The target was the ATP-dependent dethiobiotin synthetase BioD from Bacillota.

Target sequence: MQTGLFITATDTDTGKTFITGAIAAAIKARGITVGVVKPVASGGTADSSGRLVSADATFLMLAAGMGEARRQQVNPVCLAPALTPAVAAVESGVTIDVAQLIGISRAMLACSAVTLIEGVGGITAPLWQDYLVADMMLALGLPGLLVTRPGLGTINHTVLTAKYASQRGIQLAGIIINRWPEERVTVRERSNLEYIERLTGLPVLGKFPAVPGVISDQTAMARLAVLAEKHLPIDHFIKLMTGGGCSADGNTAR

Starting minibinder sequence: SKTDAEKAAELARYRKEVEKVFAAGNFKKMSEEEHGKLNLTIPLAIYLAITLGDKAALAELKALNAQHIKESDKAERERKRRERRRR

Computed backbone of the complex, before any changes:
Amino acid sequence: MQTGLFITATDTDTGKTFITGAIAAAIKARGITVGVVKPVASGGTADSSGRLVSADATFLMLAAGMGEARRQQVNPVCLAPALTPAVAAVESGVTIDVAQLIGISRAMLACSAVTLIEGVGGITAPLWQDYLVADMMLALGLPGLLVTRPGLGTINHTVLTAKYASQRGIQLAGIIINRWPEERVTVRERSNLEYIERLTGLPVLGKFPAVPGVISDQTAMARLAVLAEKHLPIDHFIKLMTGGGCSADGNTAR
Amino acid sequence: SKTDAEKAAELARYRKEVEKVFAAGNFKKMSEEEHGKLNLTIPLAIYLAITLGDKAALAELKALNAQHIKESDKAERERKRRERRRR
């Protein structure tokens, strides 16, 4: 069964990994087997054995309850330079096999009840040569979630990203606003929300608060799962992955 | 792009490789290189089985993937326990 969501963003630094992990943690807390994939990561650092590891992948694995044996299946490509993936690969002397990334993602979809696949950077980030995150979204054929922020410029970035996705035939199911300042919502935040929904034609499915501190253990992850249930429509996301979407049959996903 | 016959041959090759590693026995003796091969080869074989509509191969490969993960997680816990004792 190949059922999942693709998590993309308006840009780097929107909290895409945090939102993806929050959704995964909530699904896991319900006792549902959730898979996670970060196909390409840059800015990786060496662990004690000298192996490059992605902090993003580590966070997703913690959220999904995956042991270290699964790391390569979660994050097949990890690059040390903190650059856009296509550039980081050239700088590292690494060739990225995009067909392999699709295959590994499809295997996770087949082995989990639901799977969350996280992009890197924004929707037009190049993964290898001219192959973009958007191209991977089309190849996988999963409904997408767009993570954005509430700050200055968000209307422009969110509308441009959504329009680009629509023009490419990418199905976005909705928008998640990260770091929503619930305690200090002003006219600016309310107006941004209204314009984002009107100009994109997409629902804002959730507004997630800023969460202080480091989430690095299962106790903290369990608290994050509770917050995700409160602020995100987890039932709706599960339905998108299992009951309301296009076929989960990977036979047509090329 | 590969033909279905080419994909089937590749799937057979991957399955033989996976079977060879599993036949070597106890996962505690498996090298990091062998674990790495299984982490990559099994997913790719699963994808080929899906693409070819080979439901029997898919079911077998999913079971092997689950077994590999279980044994690898067990080996990782044992390694970490030994490392703590060296302190």

All structures and effects on binding described here came from computation, not from measurement.

## Trial 1: L44A

L44A shortened a leucine in binder helix 2 that rested against target Q100. Relative to the starting design, the first reference, the variant was predicted to bind worse. A44 made no lasting target contact, suggesting that a methyl group was too short to reach Q100.

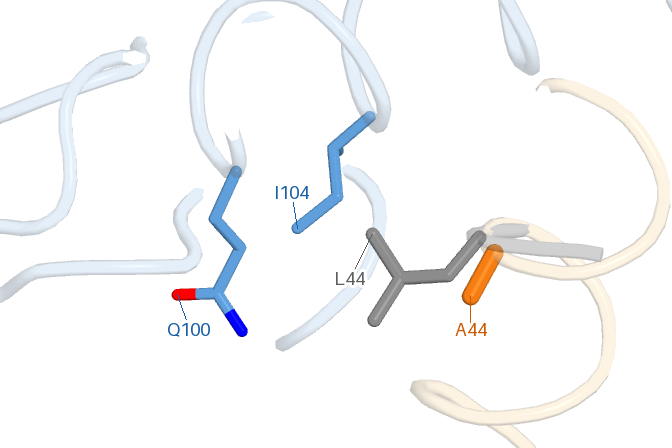
L44A near target Q100 and I104, with the old side chain gray, the new one orange and target residues blue. These views use one predicted model apiece and draw its polar contacts as dashes; only those that persist from model to model count as bonds in the text.

## Trial 2: I69S

In binder helix 3, I69S replaced an isoleucine lying against target R70. The replacement was a predicted setback for binding. S69 still touched R70 and even formed a hydrogen bond with it, but this apparently did not make up for the lost nonpolar surface.

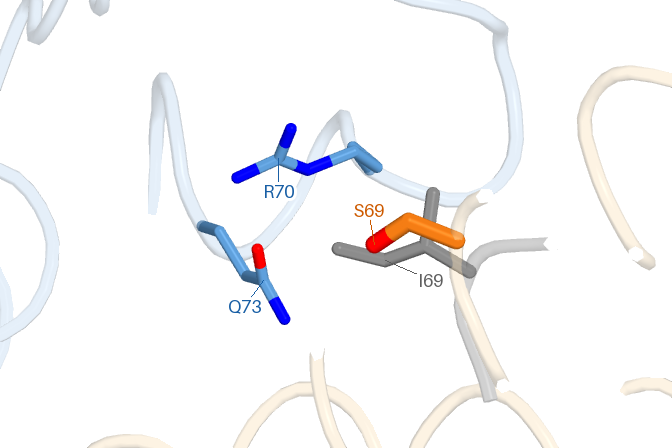
I69S beside target R70 and Q73.

## Trial 3: L44I

L44I exchanged the leucine touching target Q100 for its isomer. With this replacement, the binder was expected to bind less tightly. I44 only grazed Q100, perhaps because isoleucine branches nearer the backbone and carries less bulk at its tip.

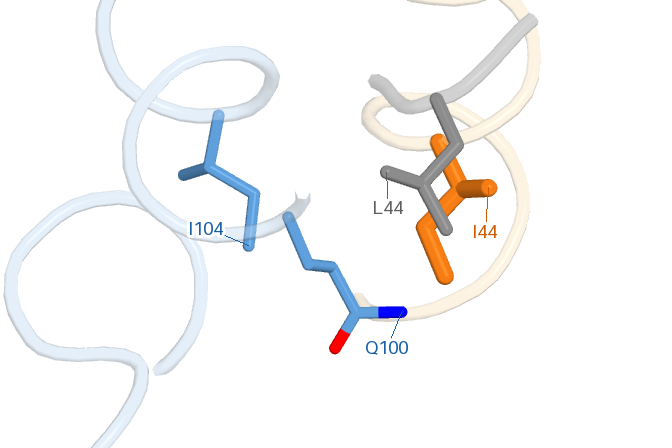
L44I with target Q100 and I104.

## Trial 4: H68F

H68F replaced a helix 3 histidine that had no persistent target contact. The variant showed stronger predicted binding and became the reference. F68 brushed target Q73, binder N39 gained a hydrogen bond to Q73, and binder E76 lost its packing against target E68. A nonpolar side chain may have suited this edge of the interface, although these modest contact changes did not clearly explain the gain.

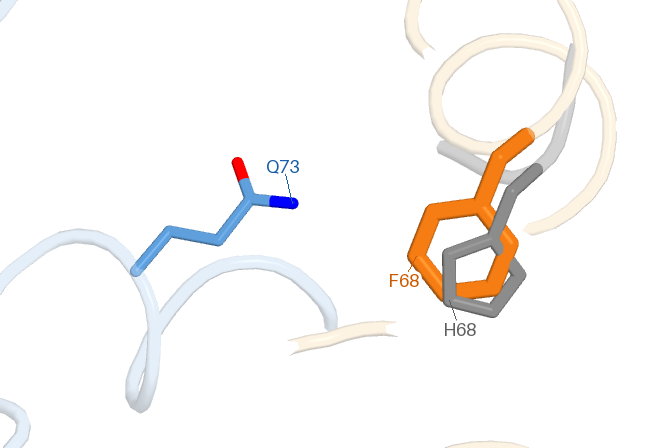
H68F beside target Q73.

## Trial 5: L40K

L40K put a charged side chain in place of a helix 2 leucine that lay against target Q72. Relative to the reference, now carrying H68F, it was predicted to bind worse. K40 gave up Q72 and only skimmed target Q100, so the flexible lysine was probably a poor substitute for leucine's compact nonpolar surface.

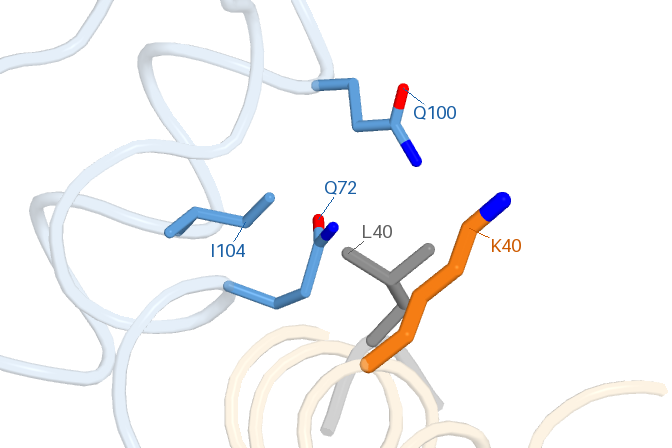
L40K among target Q72, Q100 and I104.

## Trial 6: N65V

N65V removed a helix 3 amide that formed a hydrogen bond with target Q73. It was a large setback for predicted binding. The binder could not be placed reliably on the target, leaving no new contacts to interpret. Valine's side chain cannot form hydrogen bonds, which offered a plausible cause.

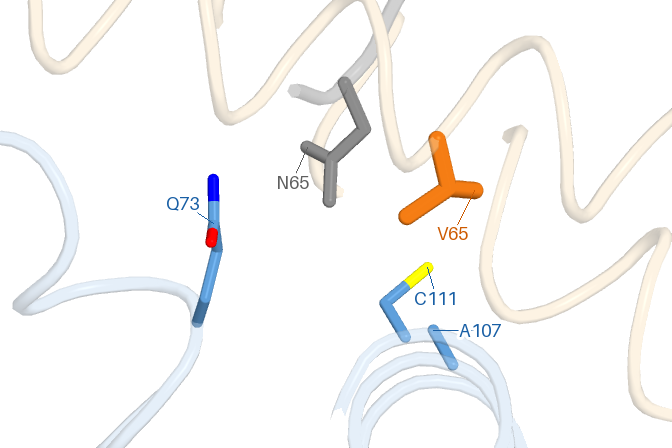
N65V with target Q73, A107 and C111.

## Trial 7: L44V

L44V introduced a smaller branched residue where leucine met target Q100. The binder was expected to hold the target less tightly. V44 made only marginal contact with Q100. Together with alanine and isoleucine, it suggested that this position depended on leucine's reach and shape, beyond hydrophobicity alone.

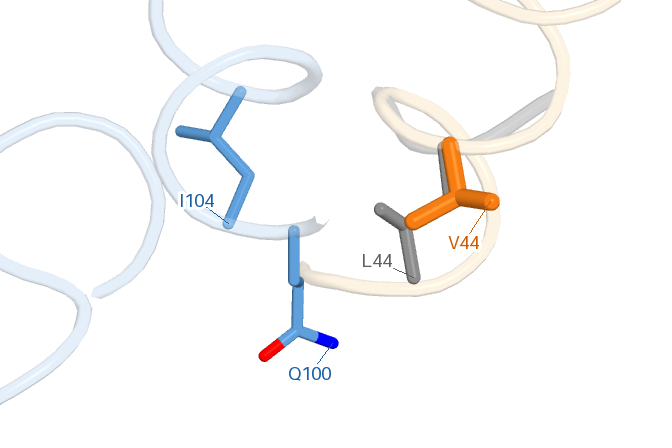
L44V near target Q100 and I104.

## Trial 8: L40W

L40W placed a bulky indole where leucine touched target Q72. The variant showed weaker computed binding than the reference. W40 reached target P76, Q100 and I104, and binder E76 regained target E68, but binder N39 lost its hydrogen bonds to target Q73 and the A69 backbone. Like lysine, tryptophan abandoned Q72, and its new packing apparently came at the expense of neighboring interactions.

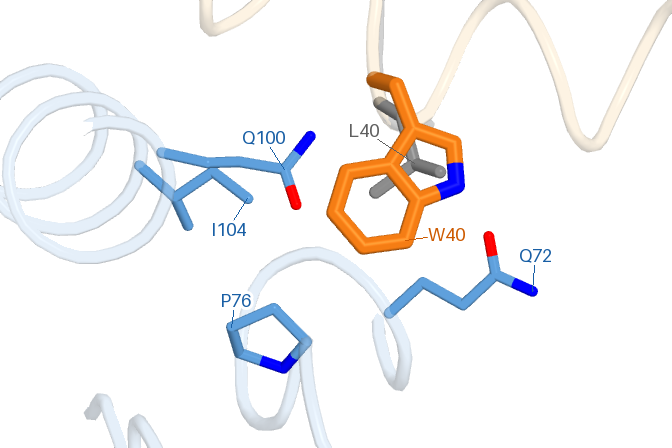
L40W among target Q72, P76, Q100 and I104.

## Trial 9: F68L

F68L exchanged the ring that brushed target Q73 for an aliphatic side chain. Relative to the reference, it was predicted to bind about the same, and F68 stayed. L68 had no stable target contact, and binder N39 no longer leaned on target Q72. An aromatic ring thus seemed dispensable here when another nonpolar group took its place.

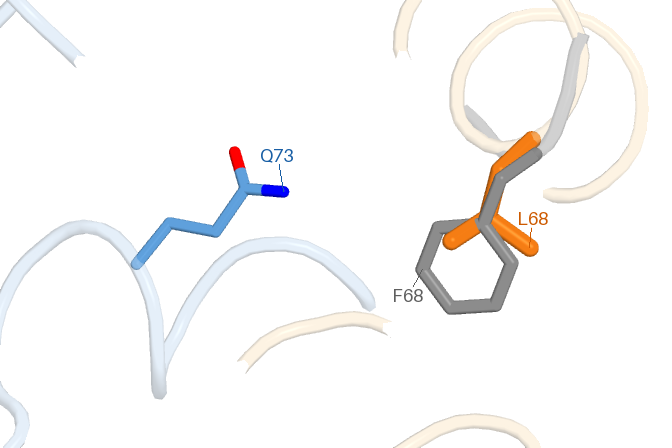
F68L beside target Q73.

## Trial 10: E19R

E19R reversed the charge of a helix 1 residue with no regular target contact. The change was essentially neutral for predicted binding and was not kept. R19 likewise found no partner, although binder E76 settled against target E68. The position probably lay too far from the target for its charge to matter.

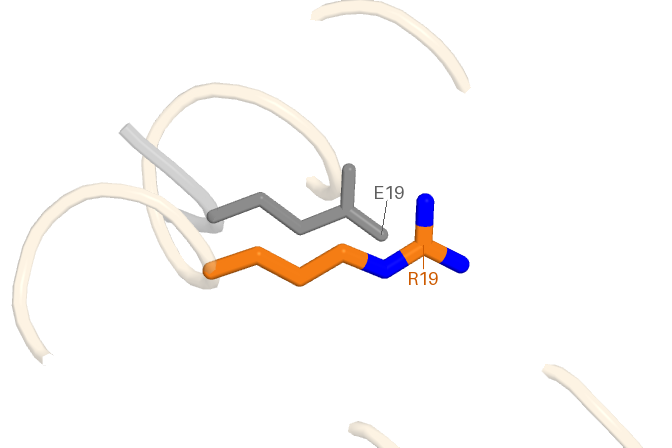
E19R, with no target residue close enough to be drawn.

## Trial 11: N65F

N65F substituted an aromatic ring for the asparagine hydrogen-bonded to target Q73. With it, the binder was expected to bind far less tightly. F65 pressed against target Q73 and C111, but the hydrogen bond was gone, as was that from binder K62 to the target A110 backbone. Both nonpolar replacements of N65 therefore pointed to a need for a polar partner to Q73.

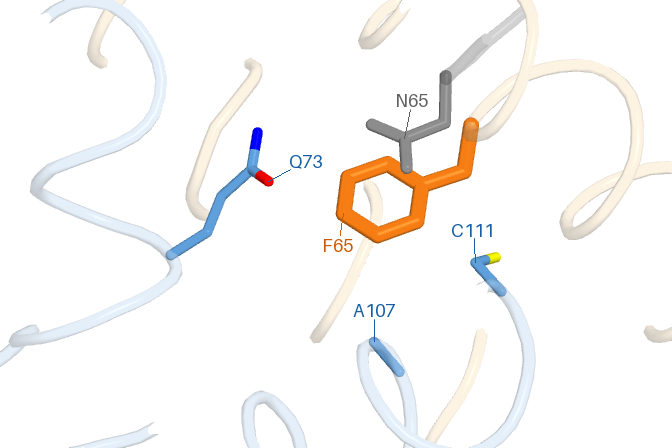
N65F with target Q73, A107 and C111.

## Trial 12: K62V

K62V replaced the helix 3 lysine that formed a hydrogen bond with the backbone of target A110. The variant showed much weaker predicted binding than the reference. V62 touched target C111 but had neither the length nor the amino group to engage a backbone carbonyl, which probably accounted for the loss.

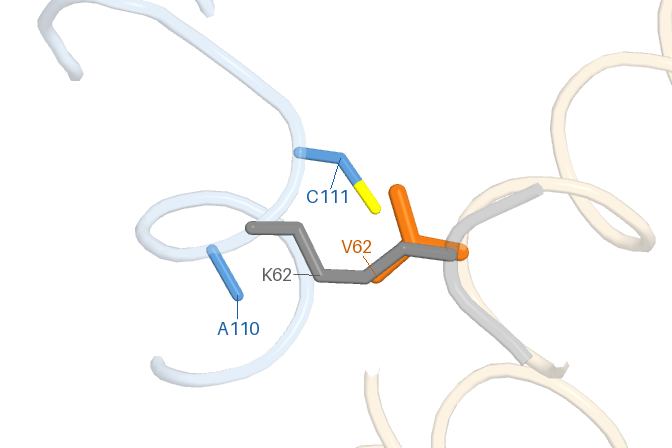
K62V beside target A110 and C111.

## Trial 13: E76S

E76S shortened a helix 3 glutamate in light contact with target E68 and A69. Modelled binding was about the same as for the reference, which retained E76. S76 still grazed E68. Removing a negative charge near that target glutamate brought no evident benefit, perhaps because the contact was peripheral.

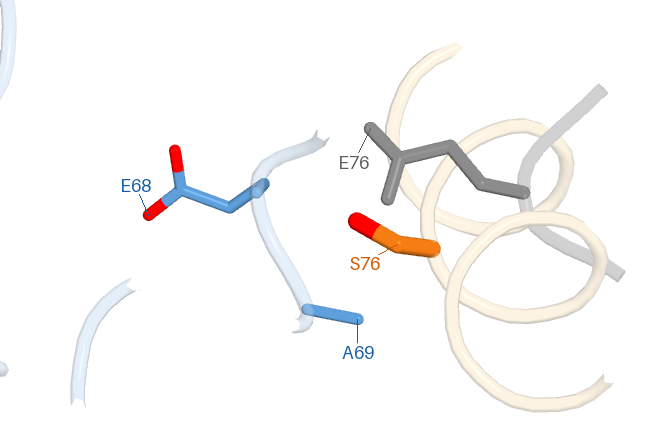
E76S near target E68 and A69.

## Trial 14: N39G

N39G removed a helix 2 side chain that lay against target Q72 and Q73 and formed hydrogen bonds with Q73 and the A69 backbone. The replacement was a predicted improvement and joined H68F in the reference. G39 bonded to Q73 through its own backbone. Meanwhile binder L40 gained contact with target I104, binder F68 met target A69, and binder E76 formed a hydrogen bond with the target E68 backbone. Losing the side chain may have let the helices sit closer to the target, outweighing the asparagine's own bonds.

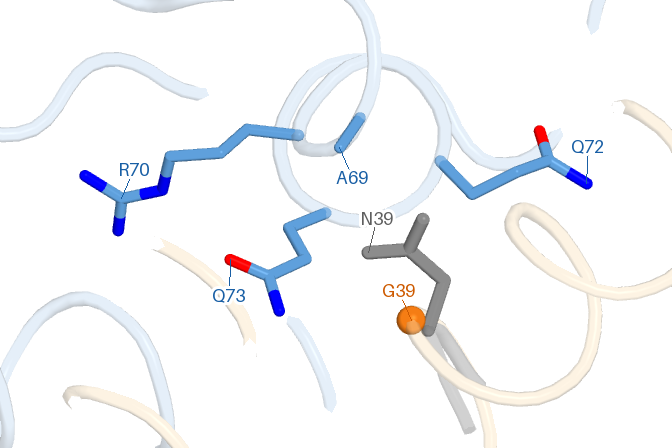
N39G among target A69, R70, Q72 and Q73.

## Trial 15: I69T

I69T put a smaller, polar residue in place of the isoleucine resting on target R70. The binder was expected to bind less tightly than the H68F/N39G reference. T69 kept the contact, as serine had. Both results suggested that the arginine's hydrocarbon stem was better matched by a larger nonpolar partner.

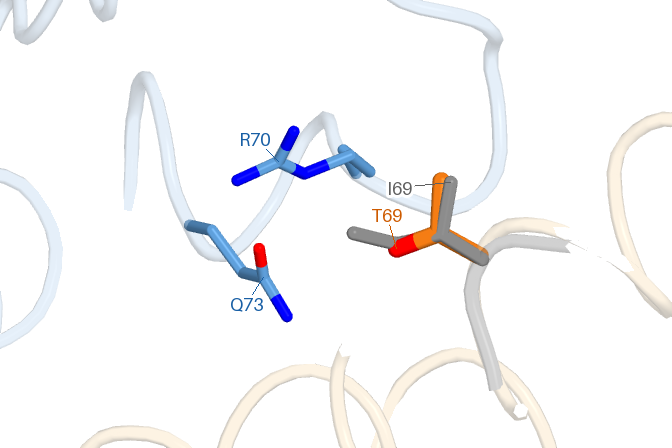
I69T beside target R70 and Q73.

## Trial 16: G36A

G36A added a methyl group to a helix 2 glycine that scarcely met target Q72. The variant showed predicted binding on par with the reference and was not carried forward. A36 touched Q72 just as lightly, so there seemed to be room for the methyl group but little for it to do.

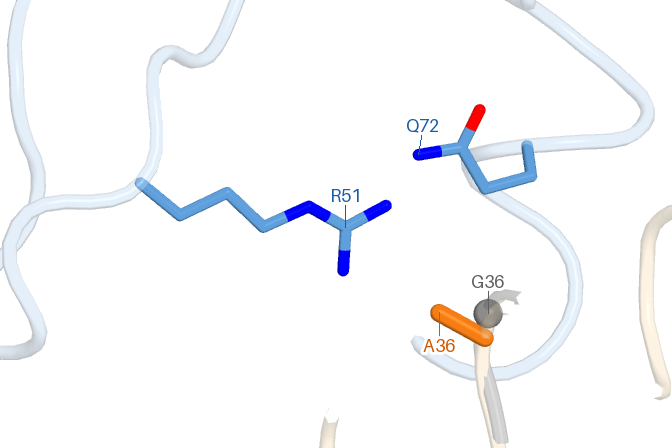
G36A near target R51 and Q72.

## Trial 17: P43F

P43F replaced a helix 2 proline that sat against target Q73. Relative to the reference, the variant was predicted to bind far better, and it was adopted. F43 retained Q73 and extended to target I104, A107 and M108. The ring probably covered a hydrophobic patch that proline had left largely exposed. Restoring a backbone NH may also have steadied the helix, although the trial could not separate these effects.

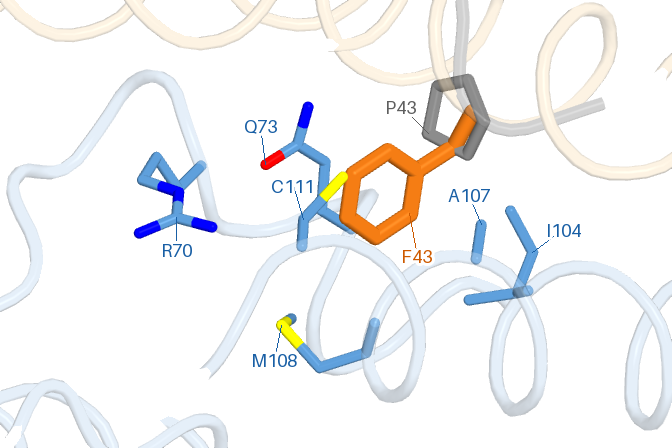
P43F among target residues including Q73, I104, A107 and M108.

## The final design

The best design carried H68F/N39G/P43F and was predicted to bind far better than the starting minibinder, with a confidently modelled interface.

Final sequence: SKTDAEKAAELARYRKEVEKVFAAGNFKKMSEEEHGKLGLTIFLAIYLAITLGDKAALAELKALNAQFIKESDKAERERKRRERRRR

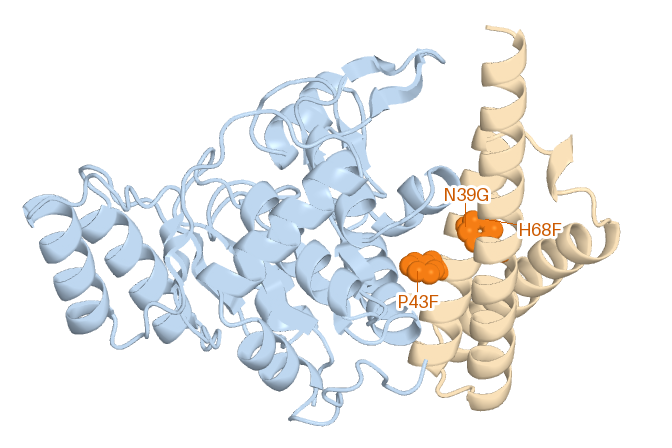
The whole final complex, with the target pale blue, the binder pale orange and the side chains that differ from the start as orange spheres.

## What the target preferred

The predictions favored a binder whose helices 2 and 3 surrounded target Q73 and covered the adjoining nonpolar patch. On helix 2, this meant phenylalanine at 43 for target I104, A107 and M108, glycine at 39 for a backbone bond to Q73, and leucines at 40 and 44 against Q72 and Q100. On helix 3, it meant lysine at 62 and asparagine at 65 for hydrogen bonds to the target A110 backbone and Q73, isoleucine at 69 against R70, and a nonpolar residue at 68. Other final contacts, including a salt bridge from binder E32 to target R51, went untested.

The predictions most strongly disfavored nonpolar replacements at binder positions 62 and 65. They also argued against small polar residues at 69, shorter or β-branched ones at 44, and lysine or tryptophan at 40, whereas the replacements tried at 19, 36 and 76 made little difference.